# Side-chain replacements in a minibinder against a bacterial VRR-NUC domain-containing protein

The binder covers a largely helical surface of a bacterial VRR-NUC domain-containing protein, where exposed nonpolar side chains lie among polar and charged ones. The binder has 68 residues, arranged as three helices followed by a loop and a C-terminal strand.

Target sequence: MKFVVQETVFTYPQSLLDAWKNGDKNWIPNELFVPQEVHNQPHYHFGEYYALSKYLELGWSGTAYYPLGEWEVTNPKYNEGRELVAKYVDSTRLDIFRAIRSNKAGGEPDLLLYKEDGSLLFVEVKKQSDRLSQAQIICLAQIKSILNCEVAVAYLAEENQSYVAKTHELELVELPSSWLERN

Starting binder sequence: MSAFEQSDIGKAVRAAAPGLTEEEMRSLGDRIVERAEARGEPLTEEERALVDFFYFPGPAPYERRILN

In silico complex, binder last:
């Protein structure tokens, strides 16, 4: 299977990342859900919240907490994301997606974005020398082919970084049966 | 050949079928039928094609398990 994933580039100031690591999270838009563990984790989650804030500026709504597999269905922080998936993703396709994936499968995108018109977008957030892992490529392919949903990469470039948006021309070659059977 | 067989979903389910048990395949078909019954509507073209595939899969890319 061959497919294309587009990058959107967002530039962040290093001072904002440094402030985040020192506990300054006041810039997060009020619309976004921030669970308590984000306040307690100075070295994590900047990318997700920065990318979300930029997508809000572009007219999207979104969340970093959504269940695409059937794990953690009872944890309240996923309640909104669960409702969004149920509203915008075809239930038959979702059943198929869940049935063919291994319980150990990873690579689900960082963000779920939506618009009131029913537009839905799954986004993987990347920075520095990050690359799409094989698990991420497989999951993106399954989202496109099984769920019939759009996927993208958001690359976070530091303000002094020279970076040009990539077009990911990806190919999922026929994998060993264990990948196709239990991903 | 068929529109389903050429579709992305049709290709994906055909590729995944060797990793699913007969019970899992039947369960997927049953859930499609149950949803259609619950909404009081006949199966759509895509739903019918998926049900036909899950109940009566053709040769897999690797092996046809029930042919002989």
């Amino acid at each position: 299977m061959k497919f294309v994933v587009q990058e959107t580039v967002f530039t962040y100031p290093q001072s904002l990342l440094d402030a985040w690591k020192n506990g300054d999270k006041n810039w997060i838009p009020n619309e976004l859900f921030v669970p308590q563990e984000v306040h307690n984790q100075p070295h994590y989650h900047f990318g997700e919240y920065y990318a979300l804030s930029k997508y809000l500026e572009l007219g999207w709504s979104g969340t970093a907490y959504y269940p695409l597999g059937e794990w953690e269905v009872t944890n309240p922080k996923y309640n909104e994301g669960r409702e969004l998936v149920a509203k915008y993703v075809d239930s038959t396709r979702l059943d198929i997606f869940r049935a063919i994936r291994s319980n150990k499968a990873g690579g689900e995108p960082d963000l779920l974005l939506y618009k009131e018109d029913g537009s839905l977008l799954f986004v993987e957030v990347k920075k520095q020398s990050d690359r799409l892992s094989q698990a991420q490529i497989i999951c993106l392919a399954q989202i496109k082919s099984i769920l019939n949903c759009e996927v993208a990469v958001a690359y976070l470039a530091e303000e002094n970084q020279s970076y040009v948006a990539k077009t990911h021309e990806l190919e999922l070659v026929e994998l060993p049966s264990s990948w196709l059977e239990r991903n | 050949m068929s529109a389903f067989e050429q579709s992305d979903i049709g290709k994906a389910v055909r590729a995944a079928a060797p990793g699913l048990t007969e019970e899992e395949m039947r369960s997927l078909g049953d859930r499609i039928v149950e949803r259609a019954e619950a909404r009081g509507e006949p199966l759509t073209e895509e739903e019918r094609a998926l049900v036909d595939f899950f109940y009566f899969p053709g040769p897999a890319p690797y092996e046809r398990r029930i042919l002989n």

All structures here are predicted, and each effect reflects a computed interface score rather than a measurement. Every design is made from, and compared with, the working design, meaning the best sequence up to that point.

## The target helix around Arg93, Ile96 and Ile100

Design 1 carries p.Glu46Asp in binder helix 3 and is predicted to bind far more weakly than the starting sequence. Binder Glu46 forms a salt bridge with target Arg93, whereas the aspartate variant cannot be placed reliably on the target. Aspartate keeps the negative charge but is one methylene shorter, which suggests that the pairing depends on reach as well as charge.

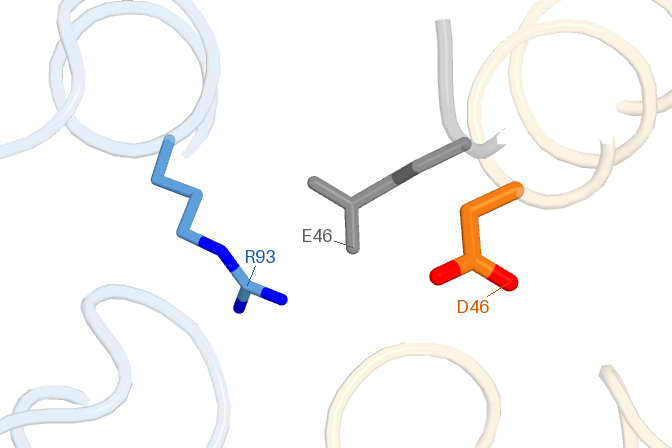
The p.Glu46Asp replacement beside target Arg93, with the old side chain in gray, the new one in orange and the target in blue. Only one of the repeated predictions is pictured each time, with dashes for its possible hydrogen bonds; the text follows the consensus of the predictions, so the two can differ.

In design 2, p.Leu20Lys alters the loop between binder helices 1 and 2, and computed binding goes down sharply. The leucine rests against target Ile100; with lysine, the position of the binder becomes uncertain. A likely cause is the cost of bringing a charged amino group, which prefers water, to a nonpolar contact.

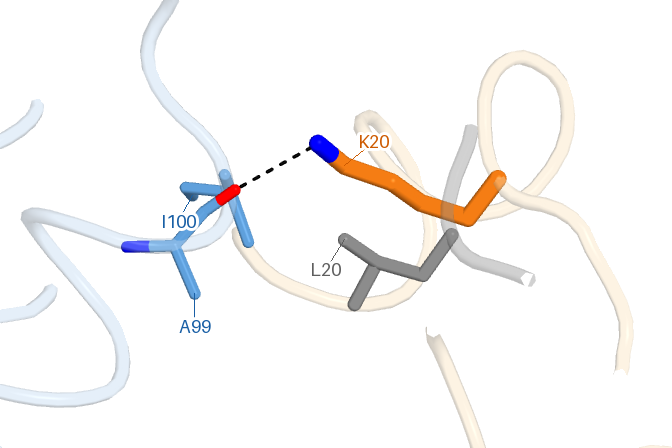
The p.Leu20Lys replacement with target Ala99 and Ile100.

Design 3, with p.Pro18Leu at the end of binder helix 1, comes out behind in the prediction. The proline has no consistent partner on the target, and the leucine only grazes target Leu180. Elsewhere, binder Ala15 gains a contact with target Trp179, while binder Leu20 loses its contact with target Ile100. Removing the proline's backbone constraint may rearrange the adjoining loop, exchanging a useful contact for a poorer one.

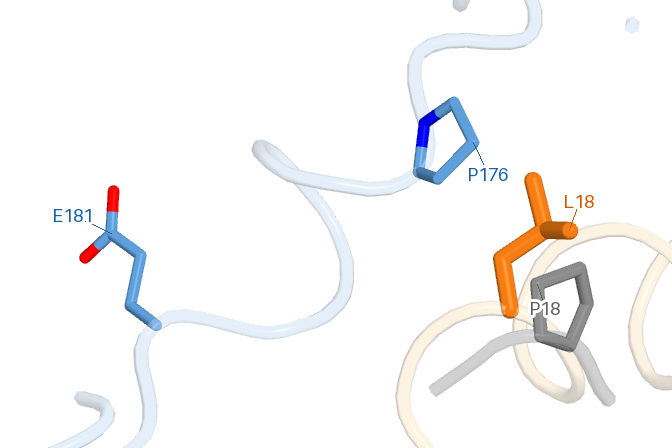
The p.Pro18Leu replacement with target Pro176 and Glu181.

Design 4 introduces p.Leu50Val in binder helix 3 and is far inferior by the score. Binder Leu50 lies against target Ile96, which binder Leu28 and Phe54 also touch. The valine variant yields no dependable model of the complex. Valine is still hydrophobic, but it is shorter and its branching next to the backbone suits a helix less well, so it may leave this cluster incompletely filled.

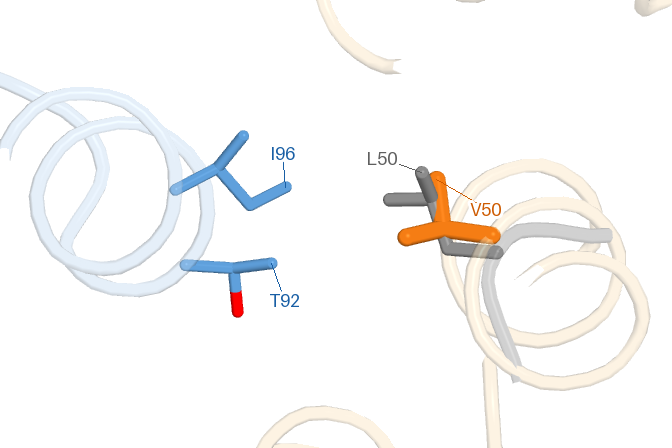
The p.Leu50Val variant superimposed on the working design's pose, with target Thr92 and Ile96.

Design 5 combines p.Leu50Met + p.Phe54Met, one turn apart in helix 3, and is predicted to destabilize the complex severely. Both original side chains cover target Ile96, and the prediction finds no clear placement for the variant. Flexible methionines may reproduce the shapes of a branched leucine and a flat aromatic ring poorly, although their separate effects are unresolved. The starting sequence remains the working design.

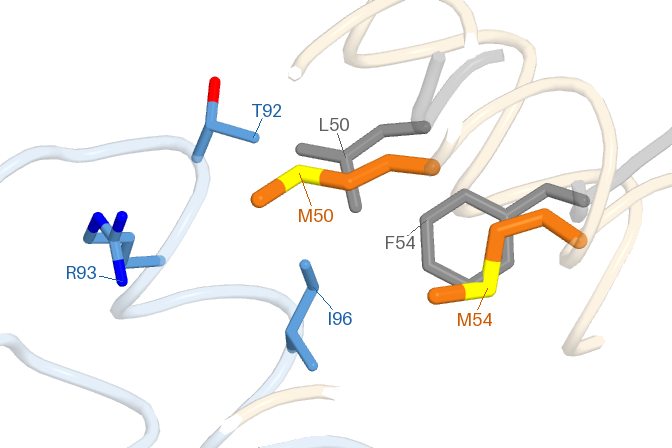
The p.Leu50Met + p.Phe54Met replacements with target Thr92, Arg93 and Ile96.

## Binder helix 1 and the surface around target Ser145

Design 6, bearing p.Ile9Leu in helix 1, is predicted to bind more tightly. Binder Ile9 touches target Arg93 and makes a main-chain hydrogen bond with target Ser145. Leucine keeps the Arg93 contact and adds one with target Ile146, while the hydrogen bond is no longer seen. The two residues are isomers, so the gain plausibly comes from shape: a branch farther from the backbone may fit better against Ile146 and is also more favorable in a helix. This becomes the working design.

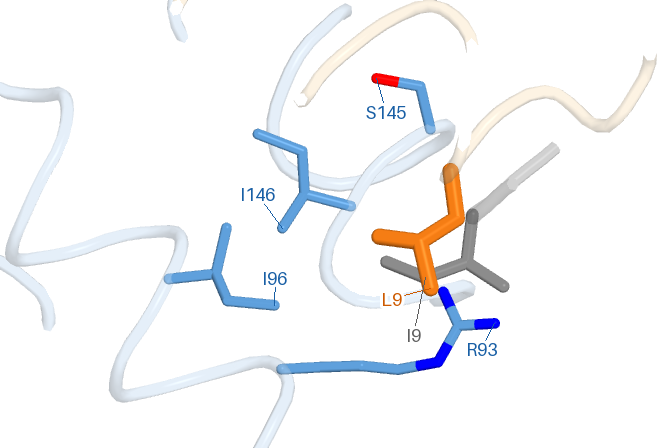
The p.Ile9Leu replacement among target Arg93, Ile96, Ser145 and Ile146.

Design 7 adds p.Asp8Ile + p.Ala16Glu, both in helix 1, and computed binding goes up. Binder Asp8 contacts only target Ser145, whereas isoleucine also reaches the nonpolar Met1 and Phe3 of the target's N-terminal strand. Binder Glu16 retains the alanine's contact with target Ile100 and adds a hydrogen bond to target Gln142, as suits a side chain with a hydrocarbon stem and a polar tip.

The binder also shifts on the target. Its Lys11 now meets target Met1, its Tyr62 meets target Glu174, and its Ala12 moves from target Ile146 to Ser145. Either replacement, or the adjusted placement, could account for the improvement. Both replacements pass into the working design.

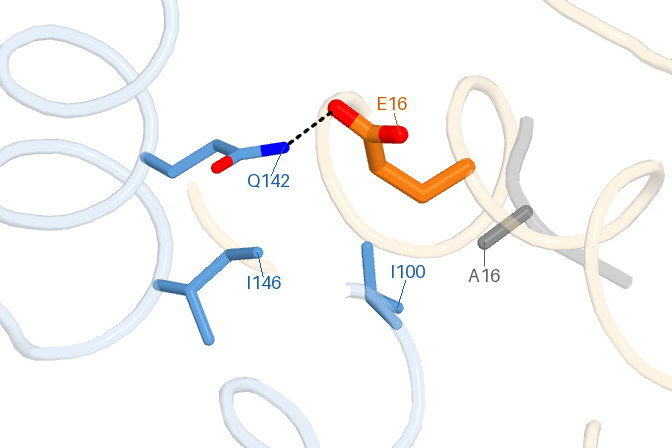
The p.Ala16Glu replacement with target Ile100, Gln142 and Ile146.

With p.Arg14Asp in the same helix, design 8 comes out far behind in the prediction. Binder Arg14 has no persistent target contact, yet the aspartate variant cannot be positioned with any certainty. The contacts do not explain this result. Charge reversal and the low helix propensity of aspartate are both possible causes, and the arginine is retained.

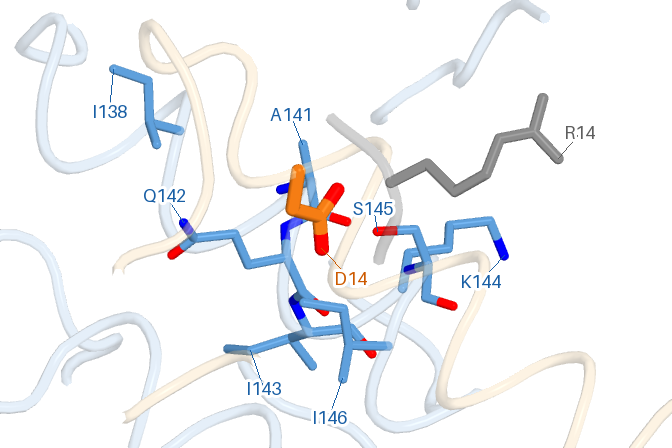
The p.Arg14Asp variant overlaid on the working design's pose, with target Ile138 and Ala141 through Ile146.

## The helical contacts and the adjoining strands

Design 9 pairs p.Leu50Ala + p.Glu63Arg, in helix 3 and the binder strand respectively, and is predicted to bind much more weakly. In the working design, binder Leu50 covers target Ile96, and the backbone of binder Glu63 is hydrogen-bonded to that of target Val173. No trustworthy arrangement emerges for the variant. Shortening Leu50 is a reasonable suspect given design 4, but a contribution from the charge reversal cannot be excluded.

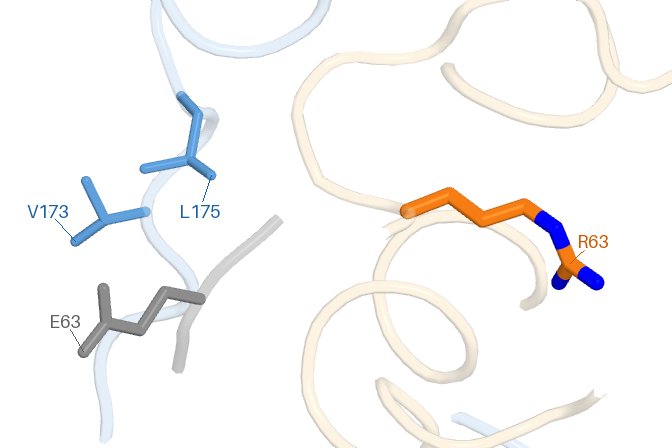
The p.Glu63Arg replacement, laid onto the working design's pose, with target Val173 and Leu175.

Design 10 places p.Ile32Leu in binder helix 2 and is inferior by the score. Both side chains contact target Thr92, so the contacts offer no explanation, although a finer difference in fit is possible. The same exchange is favorable at binder position 9, showing that the choice between these isomers depends on the site.

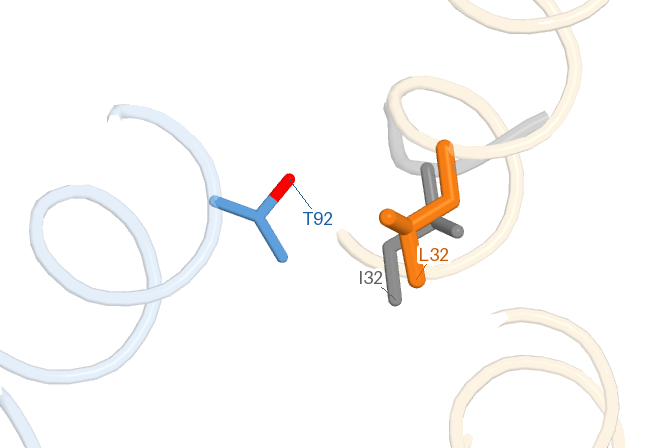
The p.Ile32Leu replacement beside target Thr92.

In design 11, p.Lys11Phe + p.Pro59Glu change helix 1 and the loop before the binder strand, and together they are predicted to destabilize the complex. Binder Lys11 touches target Met1, while phenylalanine spreads over target Met1, Leu172, Val173 and Glu174. Binder Pro59 brushes target Glu181, and the glutamate replacing it has no regular partner. A looser loop, repulsion from Glu181 or the loss of the lysine's charge might outweigh the added packing. Neither replacement is carried forward.

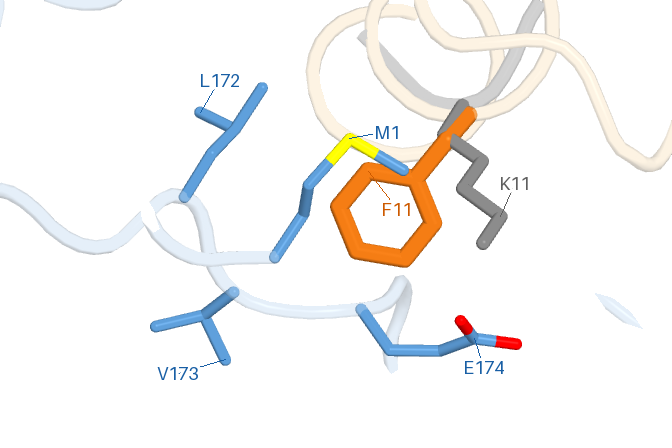
The p.Lys11Phe replacement with target Met1, Leu172, Val173 and Glu174.

Design 12 has p.Ile66Leu in the binder strand, and computed binding is essentially unchanged. Isoleucine sits against target Ile137 and Leu170, and leucine against target Ile137 and Ile138. One aliphatic contact appears to substitute for another on a patch that accepts either shape. The working design keeps Ile66.

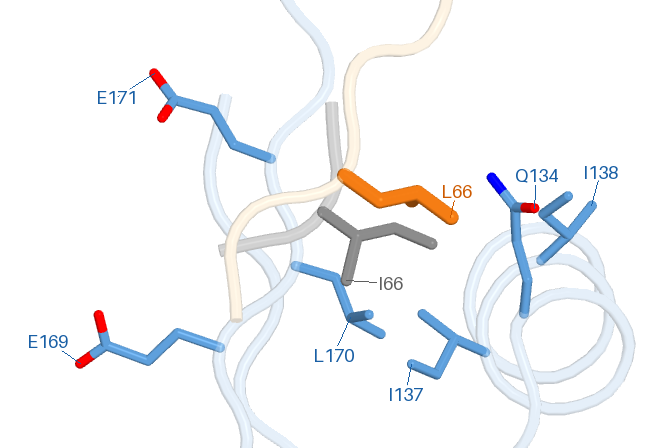
The p.Ile66Leu replacement with target Gln134, Ile137, Ile138 and Glu169 through Glu171.

Design 13 contains p.Ile8His + p.Arg35Asn, in helices 1 and 2, and is markedly inferior by the score. Of the isoleucine's partners, target Met1, Phe3 and Ser145, the more polar histidine keeps only Met1. Binder Lys11 also loses its Met1 contact. Binder Arg35 lies against target Ser91, hydrogen-bonds to target Thr92 and forms a salt bridge with target Asp95, whereas the short, neutral asparagine scarcely reaches Ser91 and Asp95. Both sites lose interactions, and this comparison alone cannot apportion the effect.

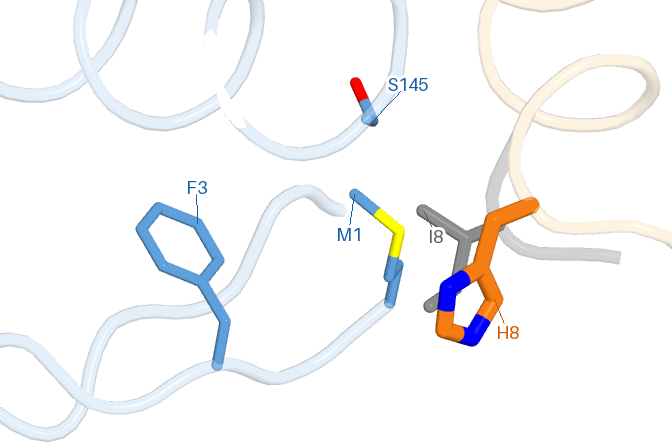
The p.Ile8His replacement with target Met1, Phe3 and Ser145.

## The rim near target Ala99 and Ser102

Design 14, with p.Glu24Gln near the start of binder helix 2, comes out ahead in the prediction. The glutamate makes only marginal contact with target Ser102, while glutamine forms a hydrogen bond to it. The amide has nearly the same reach, can donate as well as accept hydrogen bonds and sheds water more readily than a carboxylate, which may suit this neutral polar partner. The replacement joins the working design.

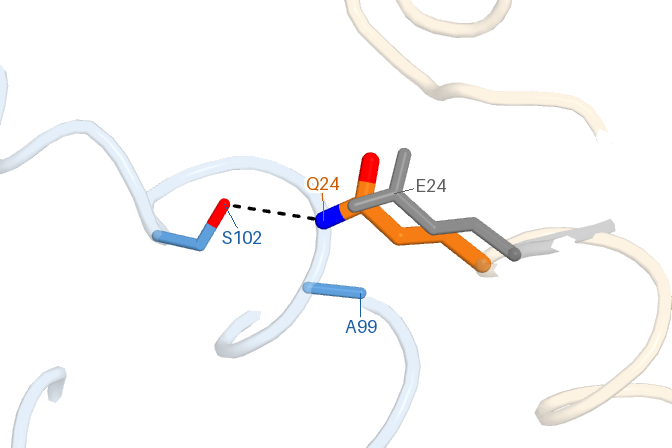
The p.Glu24Gln replacement with target Ala99 and Ser102.

Design 15 introduces p.Leu20Trp in the neighboring binder loop and is predicted to bind more weakly. Tryptophan contacts target Ala99 and Ile100, just as leucine does. Binder Ala12 and Val13 gain contacts with target Ile146 and Ile96, respectively, but the hydrogen bond between binder Gln24 and target Ser102 disappears. The bulky ring may displace the start of helix 2. Taken with design 2, this suggests that position 20 prefers a nonpolar side chain of moderate size.

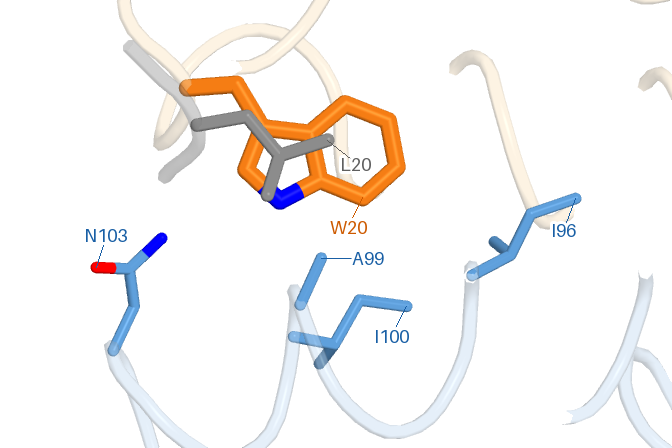
The p.Leu20Trp replacement with target Ile96, Ala99, Ile100 and Asn103.

## The strand pairing and the charged side of the target helix

In design 16, p.Leu9Glu + p.Pro61Trp alter helix 1 and the loop entering the binder strand, and computed binding goes down steeply. Binder Glu9 still touches target Arg93 and gains packing and a hydrogen bond with target Asn148, but it gives up the leucine's contact with target Ile146. Binder Pro61 has a main-chain hydrogen bond with target Leu175 and rests on target Leu180, whereas tryptophan makes no lasting contact.

The binder moves, and its Val13 meets target Ile96. It loses the hydrogen bond from Gln24 to target Ser102, the contact of Tyr62 with target Glu174 and the backbone bond from Glu63 to target Val173. A charge at a partly nonpolar site and a disturbed entry into the strand could each contribute.

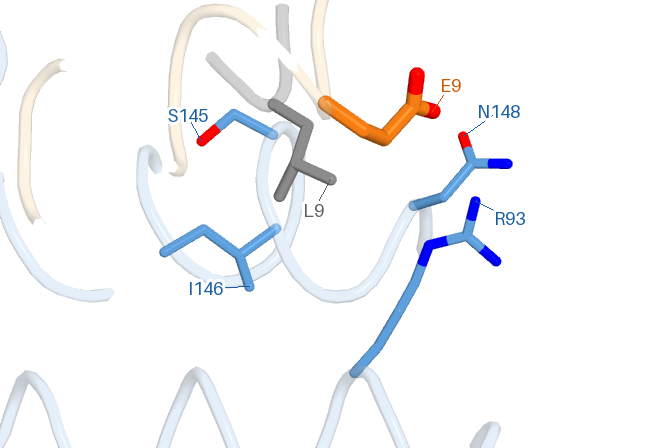
The p.Leu9Glu replacement with target Arg93, Ser145, Ile146 and Asn148.

Design 17 carries p.Glu63Ser in the binder strand and comes out about level with the working design. Serine preserves the contact with target Leu175 but not the backbone hydrogen bond to target Val173. Also lost are the backbone bonds of binder Pro61 and Leu67 to target Leu175 and Glu169, respectively, and the contact of binder Ile66 with target Gln134. In exchange, binder Arg14 forms a salt bridge with target Glu174, and binder Asn68 hydrogen-bonds to target His168. These changes may roughly cancel, and Glu63 is kept.

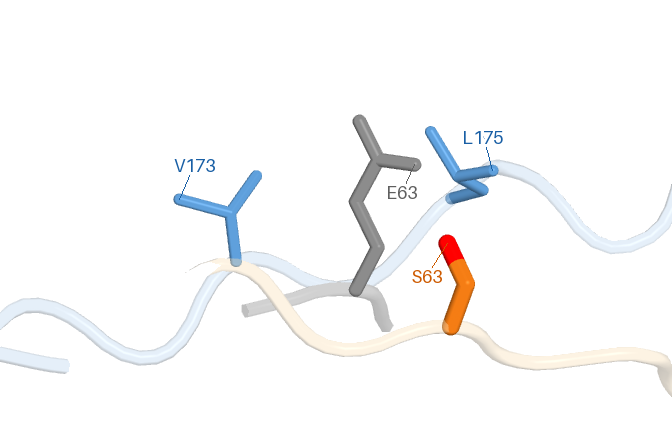
The p.Glu63Ser replacement with target Val173 and Leu175.

Design 18 has p.Arg35Asn alone, in helix 2, and is predicted to destabilize the complex greatly. The arginine's packing against target Ser91 and its salt bridge with target Asp95 give way to glancing contacts. The binder changes position, and its distant Pro61, Tyr62 and Glu63 lose their respective interactions with target Leu175, Glu174 and Val173. The long, positive side chain thus appears to help orient the whole binder. This replacement could account for much of the loss in design 13, although the effect of p.Ile8His alone remains unknown.

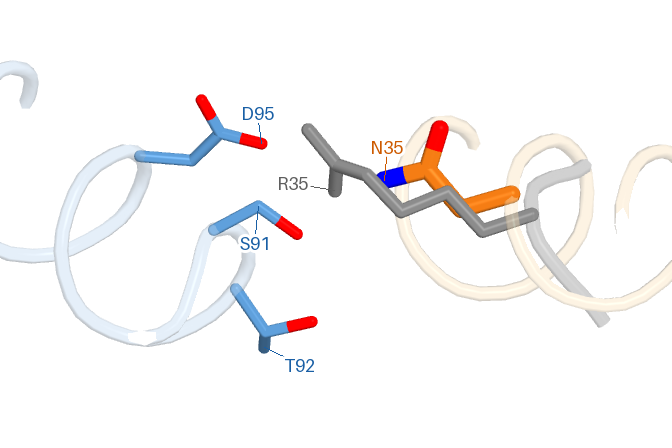
The p.Arg35Asn replacement with target Ser91, Thr92 and Asp95.

## The interface as a whole

Design 14 is the best of the series and differs from the start by p.Asp8Ile + p.Ile9Leu + p.Ala16Glu + p.Glu24Gln. It is predicted to bind far more tightly than the starting sequence, and its interface is modelled with confidence.

Final binder sequence: MSAFEQSILGKAVRAEAPGLTEEQMRSLGDRIVERAEARGEPLTEEERALVDFFYFPGPAPYERRILN

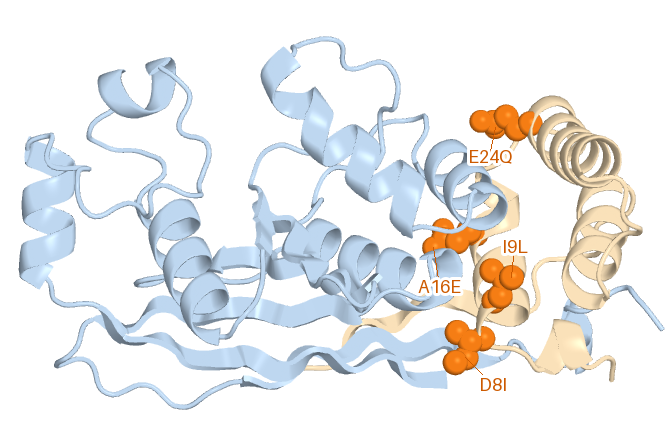
The whole final complex, with the target in pale blue, the binder in pale orange and the side chains that differ from the start as orange spheres.

The predictions favor a closely fitted nonpolar center over target Ile96, Ala99 and Ile100, supplied by binder Leu20, Leu28, Leu50 and Phe54, with binder Ile32 against target Thr92. Leucine is the best of the residues examined at positions 20 and 50. Beside this center, they favor long charged side chains: binder Glu46 for target Arg93 and binder Arg35 for target Asp95. Binder Arg31 also pairs with Asp95, although its role, like that of Leu28, rests on the modelled structure alone.

Along binder helix 1, the preferred residues are leucine at position 9, reaching target Ile146, and the combination of Ile8 against target Met1 and Phe3 with Glu16 bonded to target Gln142. At the rim, a neutral amide at binder position 24 suits target Ser102. Binder residues 61 to 67 run alongside target residues 169 to 175, making backbone hydrogen bonds and a salt bridge between binder Arg65 and target Glu171. This segment tolerates serine at position 63 and leucine at position 66.

The predictions disfavor shortening the binder's salt-bridging residues at positions 35 and 46, shrinking Leu50, exchanging Ile32 for leucine and putting lysine or tryptophan at position 20. They also favor keeping binder Arg14 and Pro18, whose replacements here lower computed binding even though neither residue has a steady target contact in the final design.